# Side-chain substitutions in a minibinder against a DUF4440 protein

The target is a DUF4440 domain-containing protein from Sphingomonadaceae. Its site consists mostly of loops, with exposed hydrophobic side chains among charged ones.

Target sequence: MWEQEQAYWQAKVGQDNAVYQQLWHPAFVGWPCGFKEPVSIRPPLMVPDAVKRSYVMDTKAATEAPNLVTVFYHVRETDVLPDGKVEIIDNDITHTWVPTPAGWKIISGMCKQHDQAAH

Starting 91-residue minibinder: MAKSKIVIKDVSEDAIEIEIPVDDDGKEAKEFLEELIEKLKKENADEEALMPLKYLKRVAKKLDVEYIRIRIPKDPKKLNKLKVSLRKLKR

Backbone model:
């Protein structure tokens, strides 16, 4: 279960758009950070202006049912900008993964960003 | 008709930074994104570079952020390296 979530974050911070685009289920509906309502359009990889991106996940919980896994976690993303400034972004995330013939796909999720501002 | 104030910063020798305020219904942000996408197409930005801007245009009315930040390389040959982020989330 956590291998899929690691693959999602590795694709995001490594900017591997080909892998990233393959992780979404065509029936995806979710509520990303910065939205006032759910969206059904699979999000593209958005690349912030950072020279180094890293992440740490903690506060992990998961529930598993036949053919469905939902993960819950806090993630801290650290972005080093070209001018040397450091941005820290804290999010609480849930993703629901389902199996398909092409592998596990994210079919739903929600993001809540903490009030911590980067600087 | 309130006008959003777009901020353009010359942040380095290599890039400019645009901050697009997101109005309550996203209409002005959507209109600016349409203009920016057309300009970048004329400068031969590829589809992968345009996709995040096209996505944000399509979902603009659903955004709950203060602004969209876009960093655009000054060199037209590097437009595939443009960067996009959502800033000052309200939710």
């Amino acid at each position: 279960m956590w291998e899929q979530e690691q693959a999602y974050w590795q694709a995001k911070v490594g900017q591997d758009n080909a892998v990233y685009q393959q992780l979404w289920h065509p029936a995806f509906v979710g509520w990303p950070c910065g939205f006032k309502e759910p969206v059904s359009i699979r999000p593209p990889l958005m690349v912030p202006d950072a020279v180094k991106r890293s992440y740490v996940m903690d506060t992990k919980a998961a529930t598993e049912a036949p053919n469905l896994v939902t993960v819950f976690y806090h993630v801290r993303e650290t972005d080093v900008l070209p001018d040397g400034k450091v941005e820290i972004i804290d999010n609480d995330i849930t993703h629901t993964w389902v199996p398909t013939p092409a592998g596990w796909k994210i079919i739903s999720g929600m993001c809540k960003q903490h009030d911590q501002a980067a600087h | 008709m309130a006008k959003s104030k777009i901020v353009i910063k010359d942040v380095s020798e290599d890039a400019i930074e645009i901050e697009i305020p997101v109005d309550d219904d996203g209409k002005e942000a959507k209109e600016f994104l349409e203009e920016l996408i057309e300009k970048l197409k004329k400068e031969n930005a590829d589809e992968e570079a345009l996709m995040p801007l096209k996505y944000l245009k399509r979902v603009a009315k659903k955004l709950d952020v203060e602004y969209i930040r876009i960093r655009i390389p000054k060199d037209p040959k590097k437009l595939n390296k443009l960067k996009v982020s959502l800033r000052k989330l309200k939710r």

The binder's second helix lies against target Phe35, Ile41, Pro43, Pro44 and Met46, while its fourth strand makes a backbone hydrogen bond with target Val47. All structures and outcomes are computed, not measured experimentally. Substitutions always refer to the binder, and each mutant is built on the running best and compared with it.

## 1. Positions 58, 62 and 86

Relative to the starting design, p.Arg58Glu + p.Lys62Gln + p.Leu86Arg is predicted to disfavor complex formation. In the helix, Glu58 still rests on target Ile41, and Gln62 adds contact with target Val39 and a hydrogen bond to target Glu37. Strand residue Arg86 hydrogen-bonds to the backbone of target Cys33, but binder Leu89 leaves target Gly34. These mostly added contacts do not explain the decline.

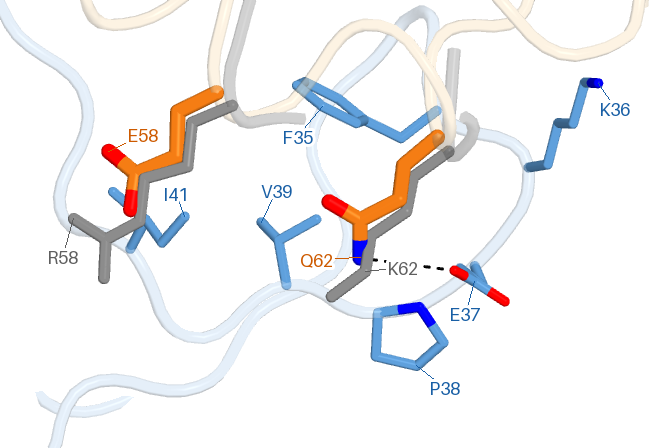
Substitutions p.Lys62Gln and p.Arg58Glu near target Phe35, Glu37, Val39 and Ile41, with old side chains gray, new ones orange and target residues blue. Only one of the repeated predictions is pictured each time, with dashes for its possible hydrogen bonds; the text counts only contacts that most of the models share.

## 2. Positions 59 and 69

Our model suggests that p.Val59Leu + p.Arg69His enhances recognition of the target. Helix residue Val59 touches only target Phe35, whereas the longer leucine also reaches target Val39 and Ile41, plausibly covering this hydrophobic patch better. Strand position 69 stays peripheral, and binder Lys62 gains a salt bridge with target Glu37. Both substitutions are carried forward.

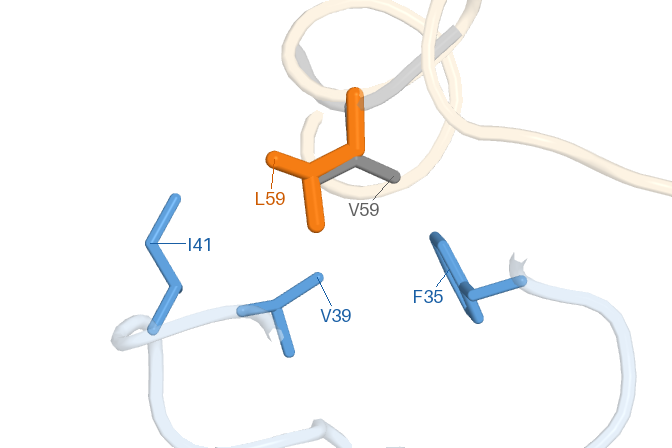
Substitution p.Val59Leu beside target Phe35, Val39 and Ile41.

## 3. Positions 24, 65 and 85

Introduced into the binder, p.Asp24Glu + p.Val65Ala + p.Ser85Asp gives a compromised predicted affinity. Positions 24 and 85 keep their contacts with target Lys36 and Pro48, respectively. The smaller Ala65 only grazes target Gly34, and binder Arg87 loses its salt bridge with target Glu87. Either loss could contribute.

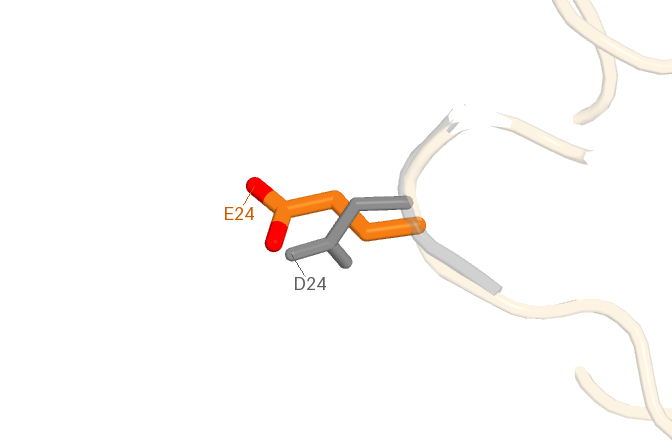
Substitution p.Asp24Glu, with no target residue near enough to draw.

## 4. Positions 48, 56 and 87

The mutant p.Glu48Lys + p.Leu56Ala + p.Arg87Met is predicted to bind much more loosely than the running best. No reliable complex emerges. The original side chains supply a hydrogen bond to target Asn17, packing against target Met46 and a salt bridge with target Glu87, respectively, and their contributions cannot be separated here.

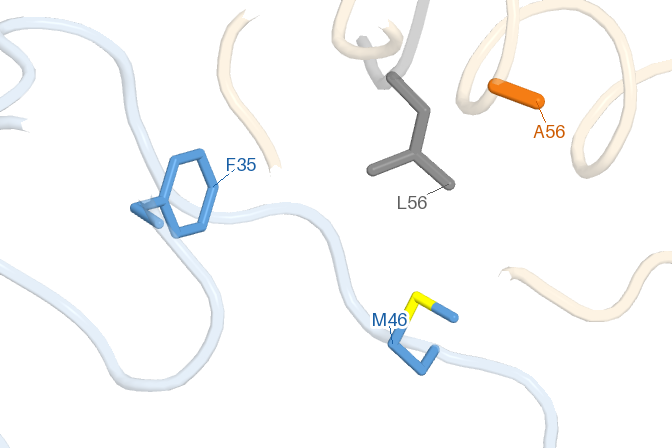
Substitution p.Leu56Ala with target Phe35 and Met46.

## 5. Positions 56, 61 and 71

The p.Leu56Tyr + p.Lys61Tyr + p.Arg71Tyr change seems to hurt predicted binding badly. Tyr56 reaches target Phe35 as well as Met46, and Tyr61 makes a backbone hydrogen bond to target Lys36, but Tyr71 gives up a salt bridge with target Asp49. Hydrogen bonds from binder Glu48 and Val84 also disappear, suggesting that the bulky rings disturb the wider fit.

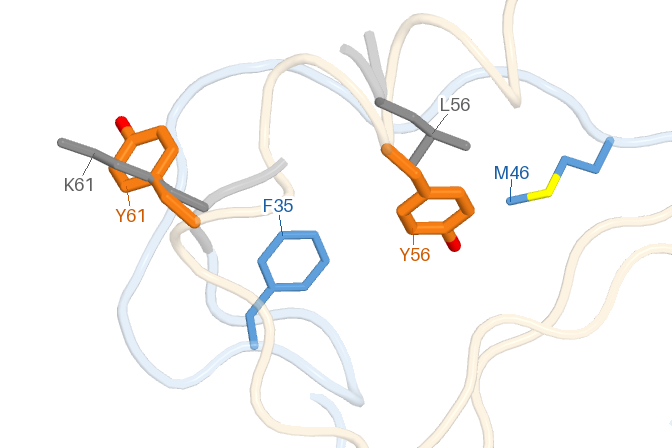
Substitutions p.Leu56Tyr and p.Lys61Tyr with target Phe35 and Met46.

## 6. Positions 48, 63 and 85

Relative to the running best, p.Glu48Pro + p.Leu63Gly + p.Ser85Thr strongly disfavors modelled complex formation. The binder's placement becomes uncertain. Proline cannot reproduce the Glu48 hydrogen bond to target Asn17, and glycine removes the loop side chain lying on target Phe35. Both seem more disruptive than adding a methyl group beside target Pro48.

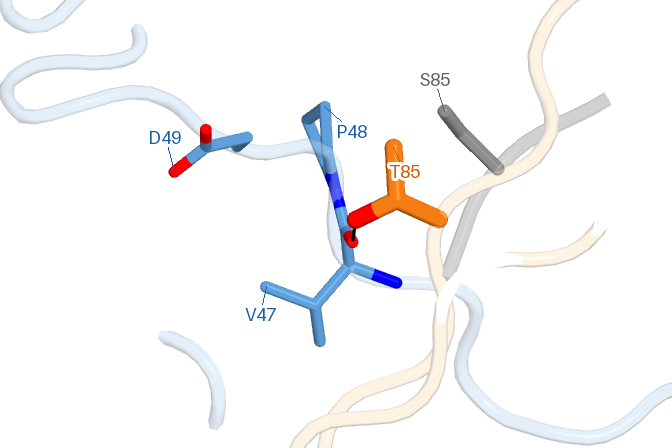
Substitution p.Ser85Thr beside target Val47, Pro48 and Asp49.

## 7. Positions 52 and 86

Our model suggests that p.Pro52Val + p.Leu86Met greatly hinders recognition. Both original residues merely brush the target, whereas Val52 packs against target Pro44 and Met46, and the binder's new Met86 also meets target Met46. Binder Lys62 loses its salt bridge with target Glu37, but the contacts hardly account for so large a decline.

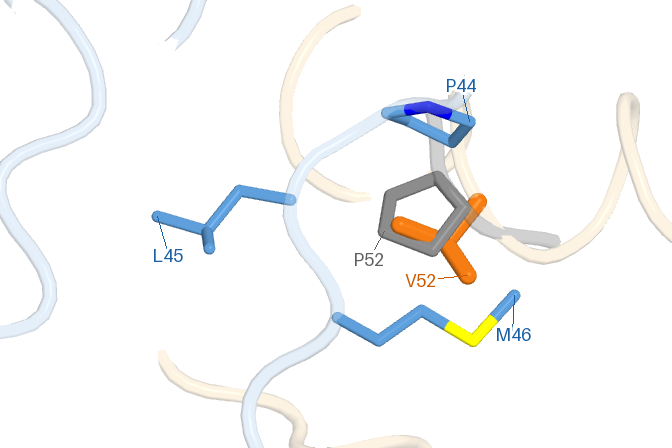
Substitution p.Pro52Val beside target Pro44, Leu45 and Met46.

## 8. Positions 17, 62 and 64

Introduced together, p.Glu17Arg + p.Lys62Met + p.Asp64Asn improves predicted affinity. On the binder's second strand, Glu17 sits near the like-charged target Asp49. Arginine replaces that repulsion with a salt bridge and also contacts target Pro82, the likeliest source of the gain. Met62 loses the salt bridge with target Glu37 but keeps its backbone bond, and Asn64 preserves the aspartate's contacts. All three are carried forward.

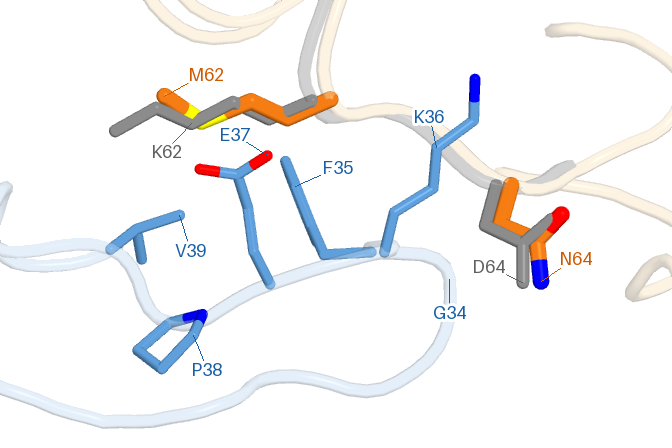
Substitutions p.Lys62Met and p.Asp64Asn along target Gly34 to Val39.

## 9. Positions 63, 84 and 91

The mutant p.Leu63Val + p.Val84Ile + p.Arg91Glu is probably looser than the running best, by our prediction. Val63 still contacts target Phe35. Ile84 gains contact with target Met46, while binder Pro52 loses it. The terminal Glu91 brings negative charge close to target Asp115, a plausible penalty.

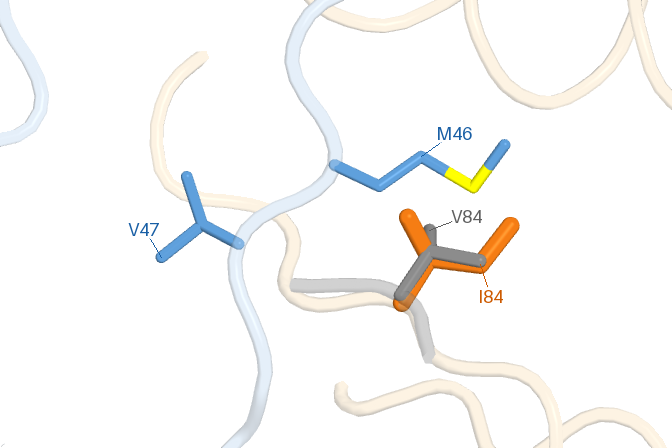
Substitution p.Val84Ile beside target Met46 and Val47.

## 10. Positions 48, 55 and 56

The p.Glu48Gln + p.Tyr55Leu + p.Leu56Phe change seems to hurt severely in the model. Tyr55 spans target Phe35, Ile41, Pro43 and Pro44, but leucine retains only Pro44. Gln48 loses the hydrogen bond to target Asn17. Although Phe56 adds contact with target Pro44, binder residues 51, 52 and 58 lose their packing, suggesting a poorly seated helix.

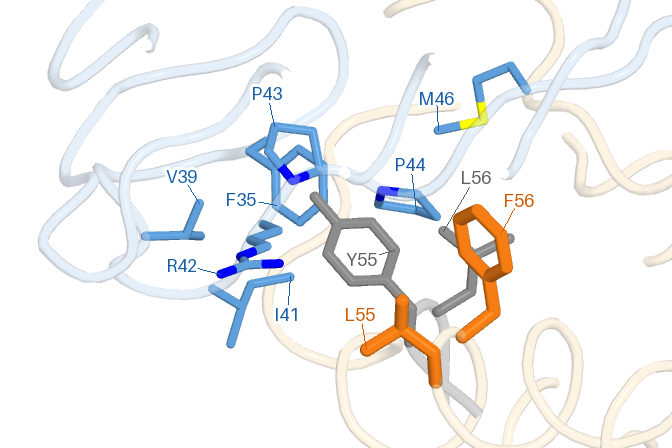
Substitutions p.Tyr55Leu and p.Leu56Phe against target Phe35, Ile41, Pro43, Pro44 and Met46.

## 11. Positions 59 and 69

Relative to the running best, p.Leu59Ala + p.His69Arg is expected to disfavor complex formation. Alanine keeps target Phe35 but cannot reach Val39 or Ile41. A new salt bridge from Arg69 to target Glu87, and extra packing by binder Met62, apparently fail to compensate.

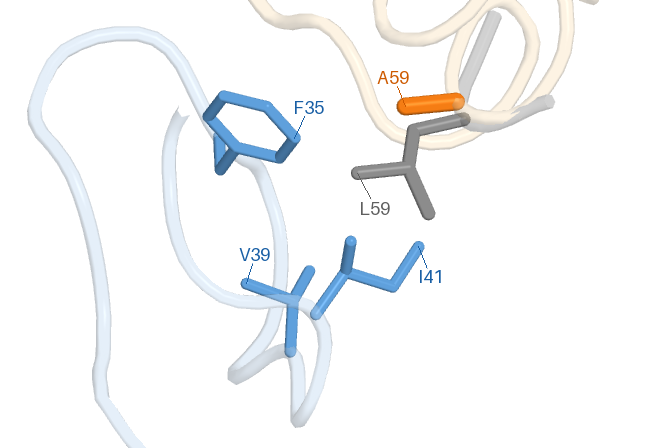
Substitution p.Leu59Ala beside target Phe35, Val39 and Ile41.

## 12. Positions 62 and 83

Our model suggests that p.Met62Lys + p.Lys83Asp does not appreciably affect recognition. Lys62 restores the salt bridge with target Glu37. Strand residue Asp83 loses target Val47 and places a like charge near target Asp49, which no longer pairs with binder Arg71. Gains and losses may cancel, and the running best stands.

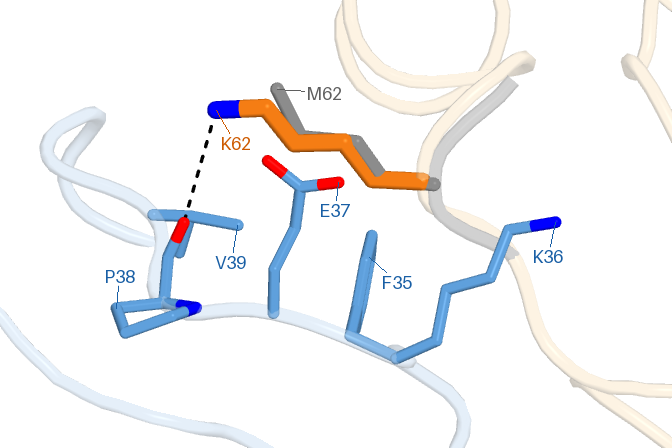
Substitution p.Met62Lys near target Lys36 and Glu37.

## 13. Positions 56 and 87

Introduced into the binder, p.Leu56Asp + p.Arg87Ala severely compromises predicted affinity. The model finds no dependable binding arrangement. Aspartate puts charge where leucine meets the hydrophobic target Met46, and alanine cannot pair with target Glu87. Both positions also change in mutant 4, so neither is isolated.

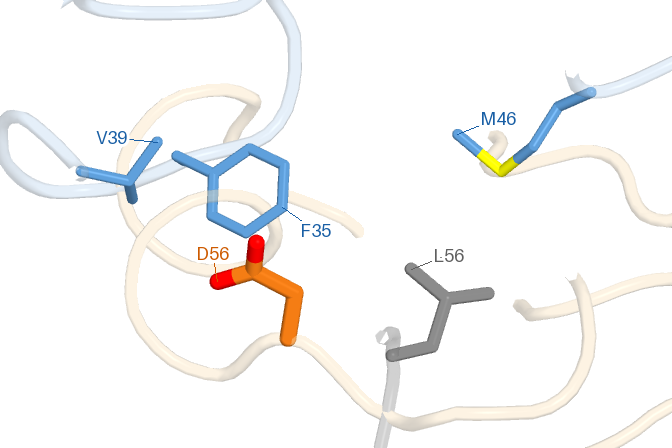
Substitution p.Leu56Asp, laid onto the earlier design's pose, with target Phe35, Val39 and Met46.

## 14. Positions 51, 62 and 65

The mutant p.Met51Ser + p.Met62Phe + p.Val65Gln is expected to bind far more loosely than the running best. The short Ser51 nearly loses target Pro44, and Gln65 no longer rests on target Gly34. Phe62 gains target Phe35, while binder Asn64 loses it. Thinner packing at both ends of the helix may explain the result.

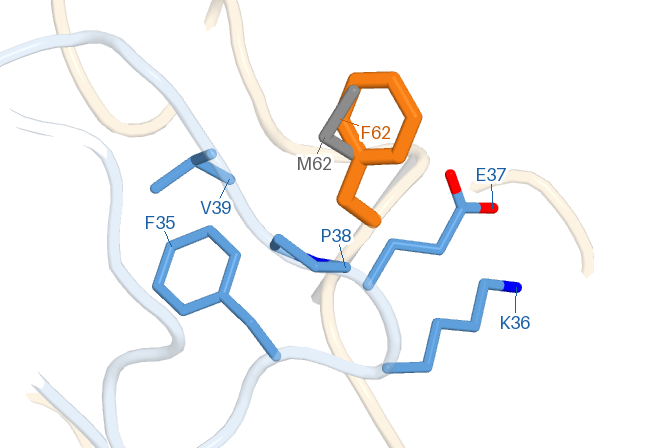
Substitution p.Met62Phe near target Phe35, Lys36 and Glu37.

## 15. Positions 62 and 71

The p.Met62Leu + p.Arg71Ala change seems to do essentially nothing to predicted binding and is not retained. Leu62 reproduces the methionine's contacts. Ala71 still touches target Asp49 but forms no salt bridge, which may be tolerable because binder Arg17 already provides one.

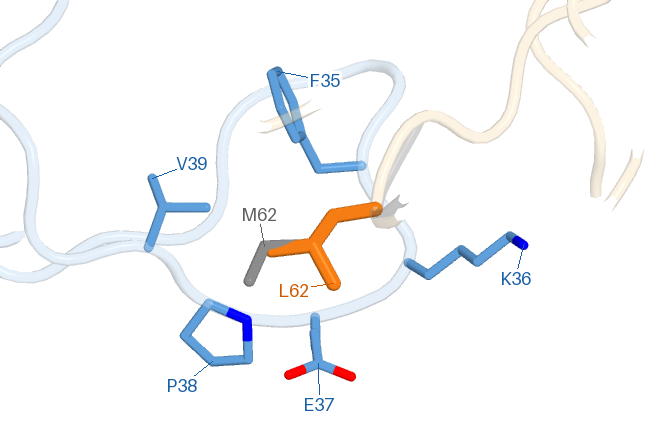
Substitution p.Met62Leu near target Lys36 and Glu37.

## 16. Positions 17 and 83

Relative to the running best, p.Arg17Glu + p.Lys83Gly is predicted to disfavor complex formation strongly. Binder Glu17 lets go of target Asp49 and Pro82, and Gly83 scarcely contacts target Val47, Pro48 or Asp49. Removing two positive side chains near this aspartate is a likely cause, though glycine may also loosen the strand.

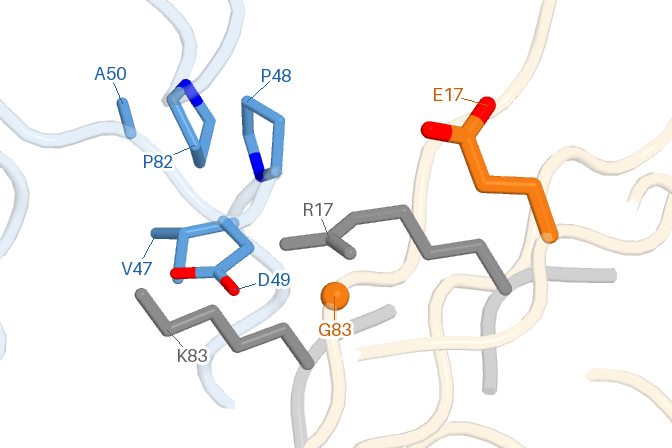
Substitutions p.Lys83Gly and p.Arg17Glu around target Val47, Pro48, Asp49 and Pro82.

## 17. Positions 59 and 64

Our model suggests that p.Leu59Lys + p.Asn64Asp greatly hinders recognition. Asp64 keeps the same loop contacts, whereas Lys59 loses target Val39 and Ile41 and brings charge to a hydrophobic patch. Binder Arg58 also leaves target Ile41. The lysine is the more probable cause.

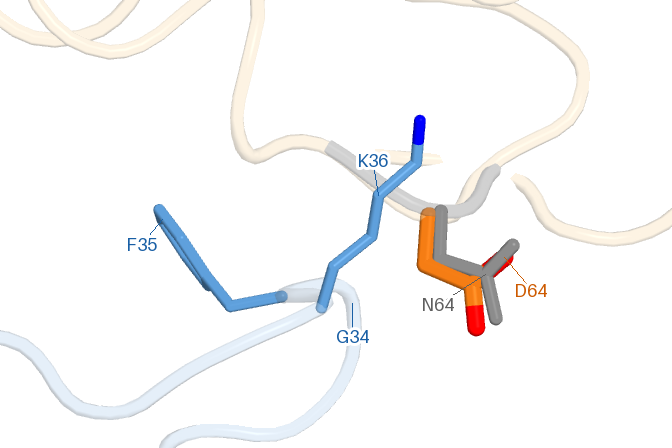
Substitution p.Asn64Asp beside target Gly34, Phe35 and Lys36.

## 18. Positions 51 and 84

Introduced into the binder, p.Met51Arg + p.Val84Ile conserves predicted affinity, and the running best stands. Arg51 still lies on target Pro44, presumably through its long aliphatic stem. Ile84 keeps the backbone bond to target Val47 and adds contact with target Met46, without evident benefit.

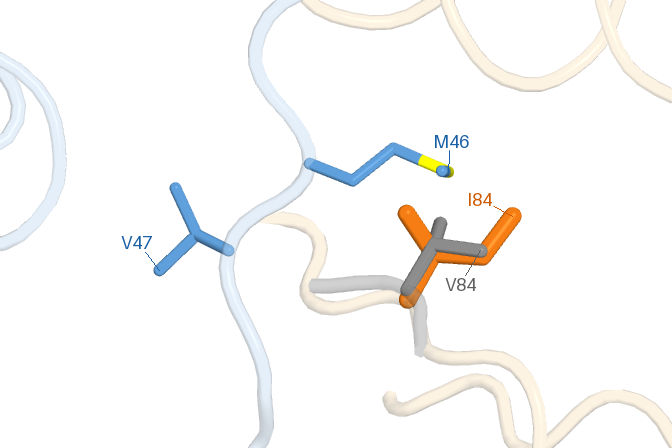
Substitution p.Val84Ile with target Met46 and Val47.

## 19. Positions 52 and 59

The mutant p.Pro52Val + p.Leu59Ala is modelled as probably looser than the running best. Val52 adds contact with target Pro44, but Ala59 again loses target Val39 and Ile41. The decline is consistent with mutant 11, although the valine may share responsibility.

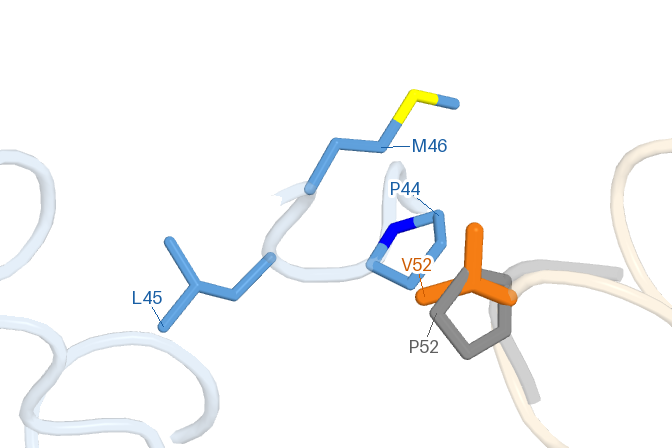
Substitution p.Pro52Val with target Pro44, Leu45 and Met46.

## Final design

The overall best is mutant 8, carrying p.Glu17Arg + p.Val59Leu + p.Lys62Met + p.Asp64Asn + p.Arg69His. Its interface is confidently modelled, and its predicted binding is far better than that of the starting design.

Final sequence: MAKSKIVIKDVSEDAIRIEIPVDDDGKEAKEFLEELIEKLKKENADEEALMPLKYLKRLAKMLNVEYIHIRIPKDPKKLNKLKVSLRKLKR

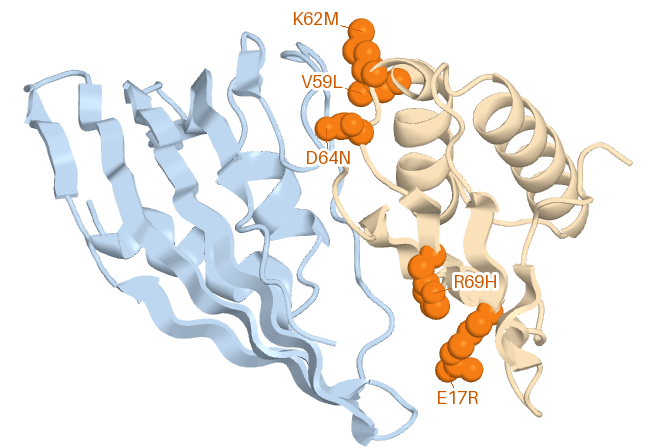
The final complex, with the target pale blue, the binder pale orange and side chains that differ from the start as orange spheres.

## What the predictions favor

The predictions favor a helix that covers the target's hydrophobic loop residues, with binder Tyr55 across target Phe35, Ile41, Pro43 and Pro44, and binder Leu59 on target Phe35, Val39 and Ile41. Binder Leu56 suits target Met46, since every mutant with a smaller, charged or aromatic residue there fares much worse. Because substitutions always come in groups, these individual assignments remain inferences.

Around this core, the predictions favor binder Arg17 beside target Asp49 and retention of binder Glu48 and Arg87, the partners of target Asn17 and Glu87. Backbone hydrogen bonds from binder positions 62, 64 and 84 hold the target loop. Position 62 accepts methionine, leucine or lysine, position 51 accepts methionine or arginine, and Arg71 appears dispensable once Arg17 is present.

The changes to avoid are a short or charged side chain at binder position 59, an acid at 17 or 91, valine at 52, and glycine in place of the packing side chains at 63 and 83.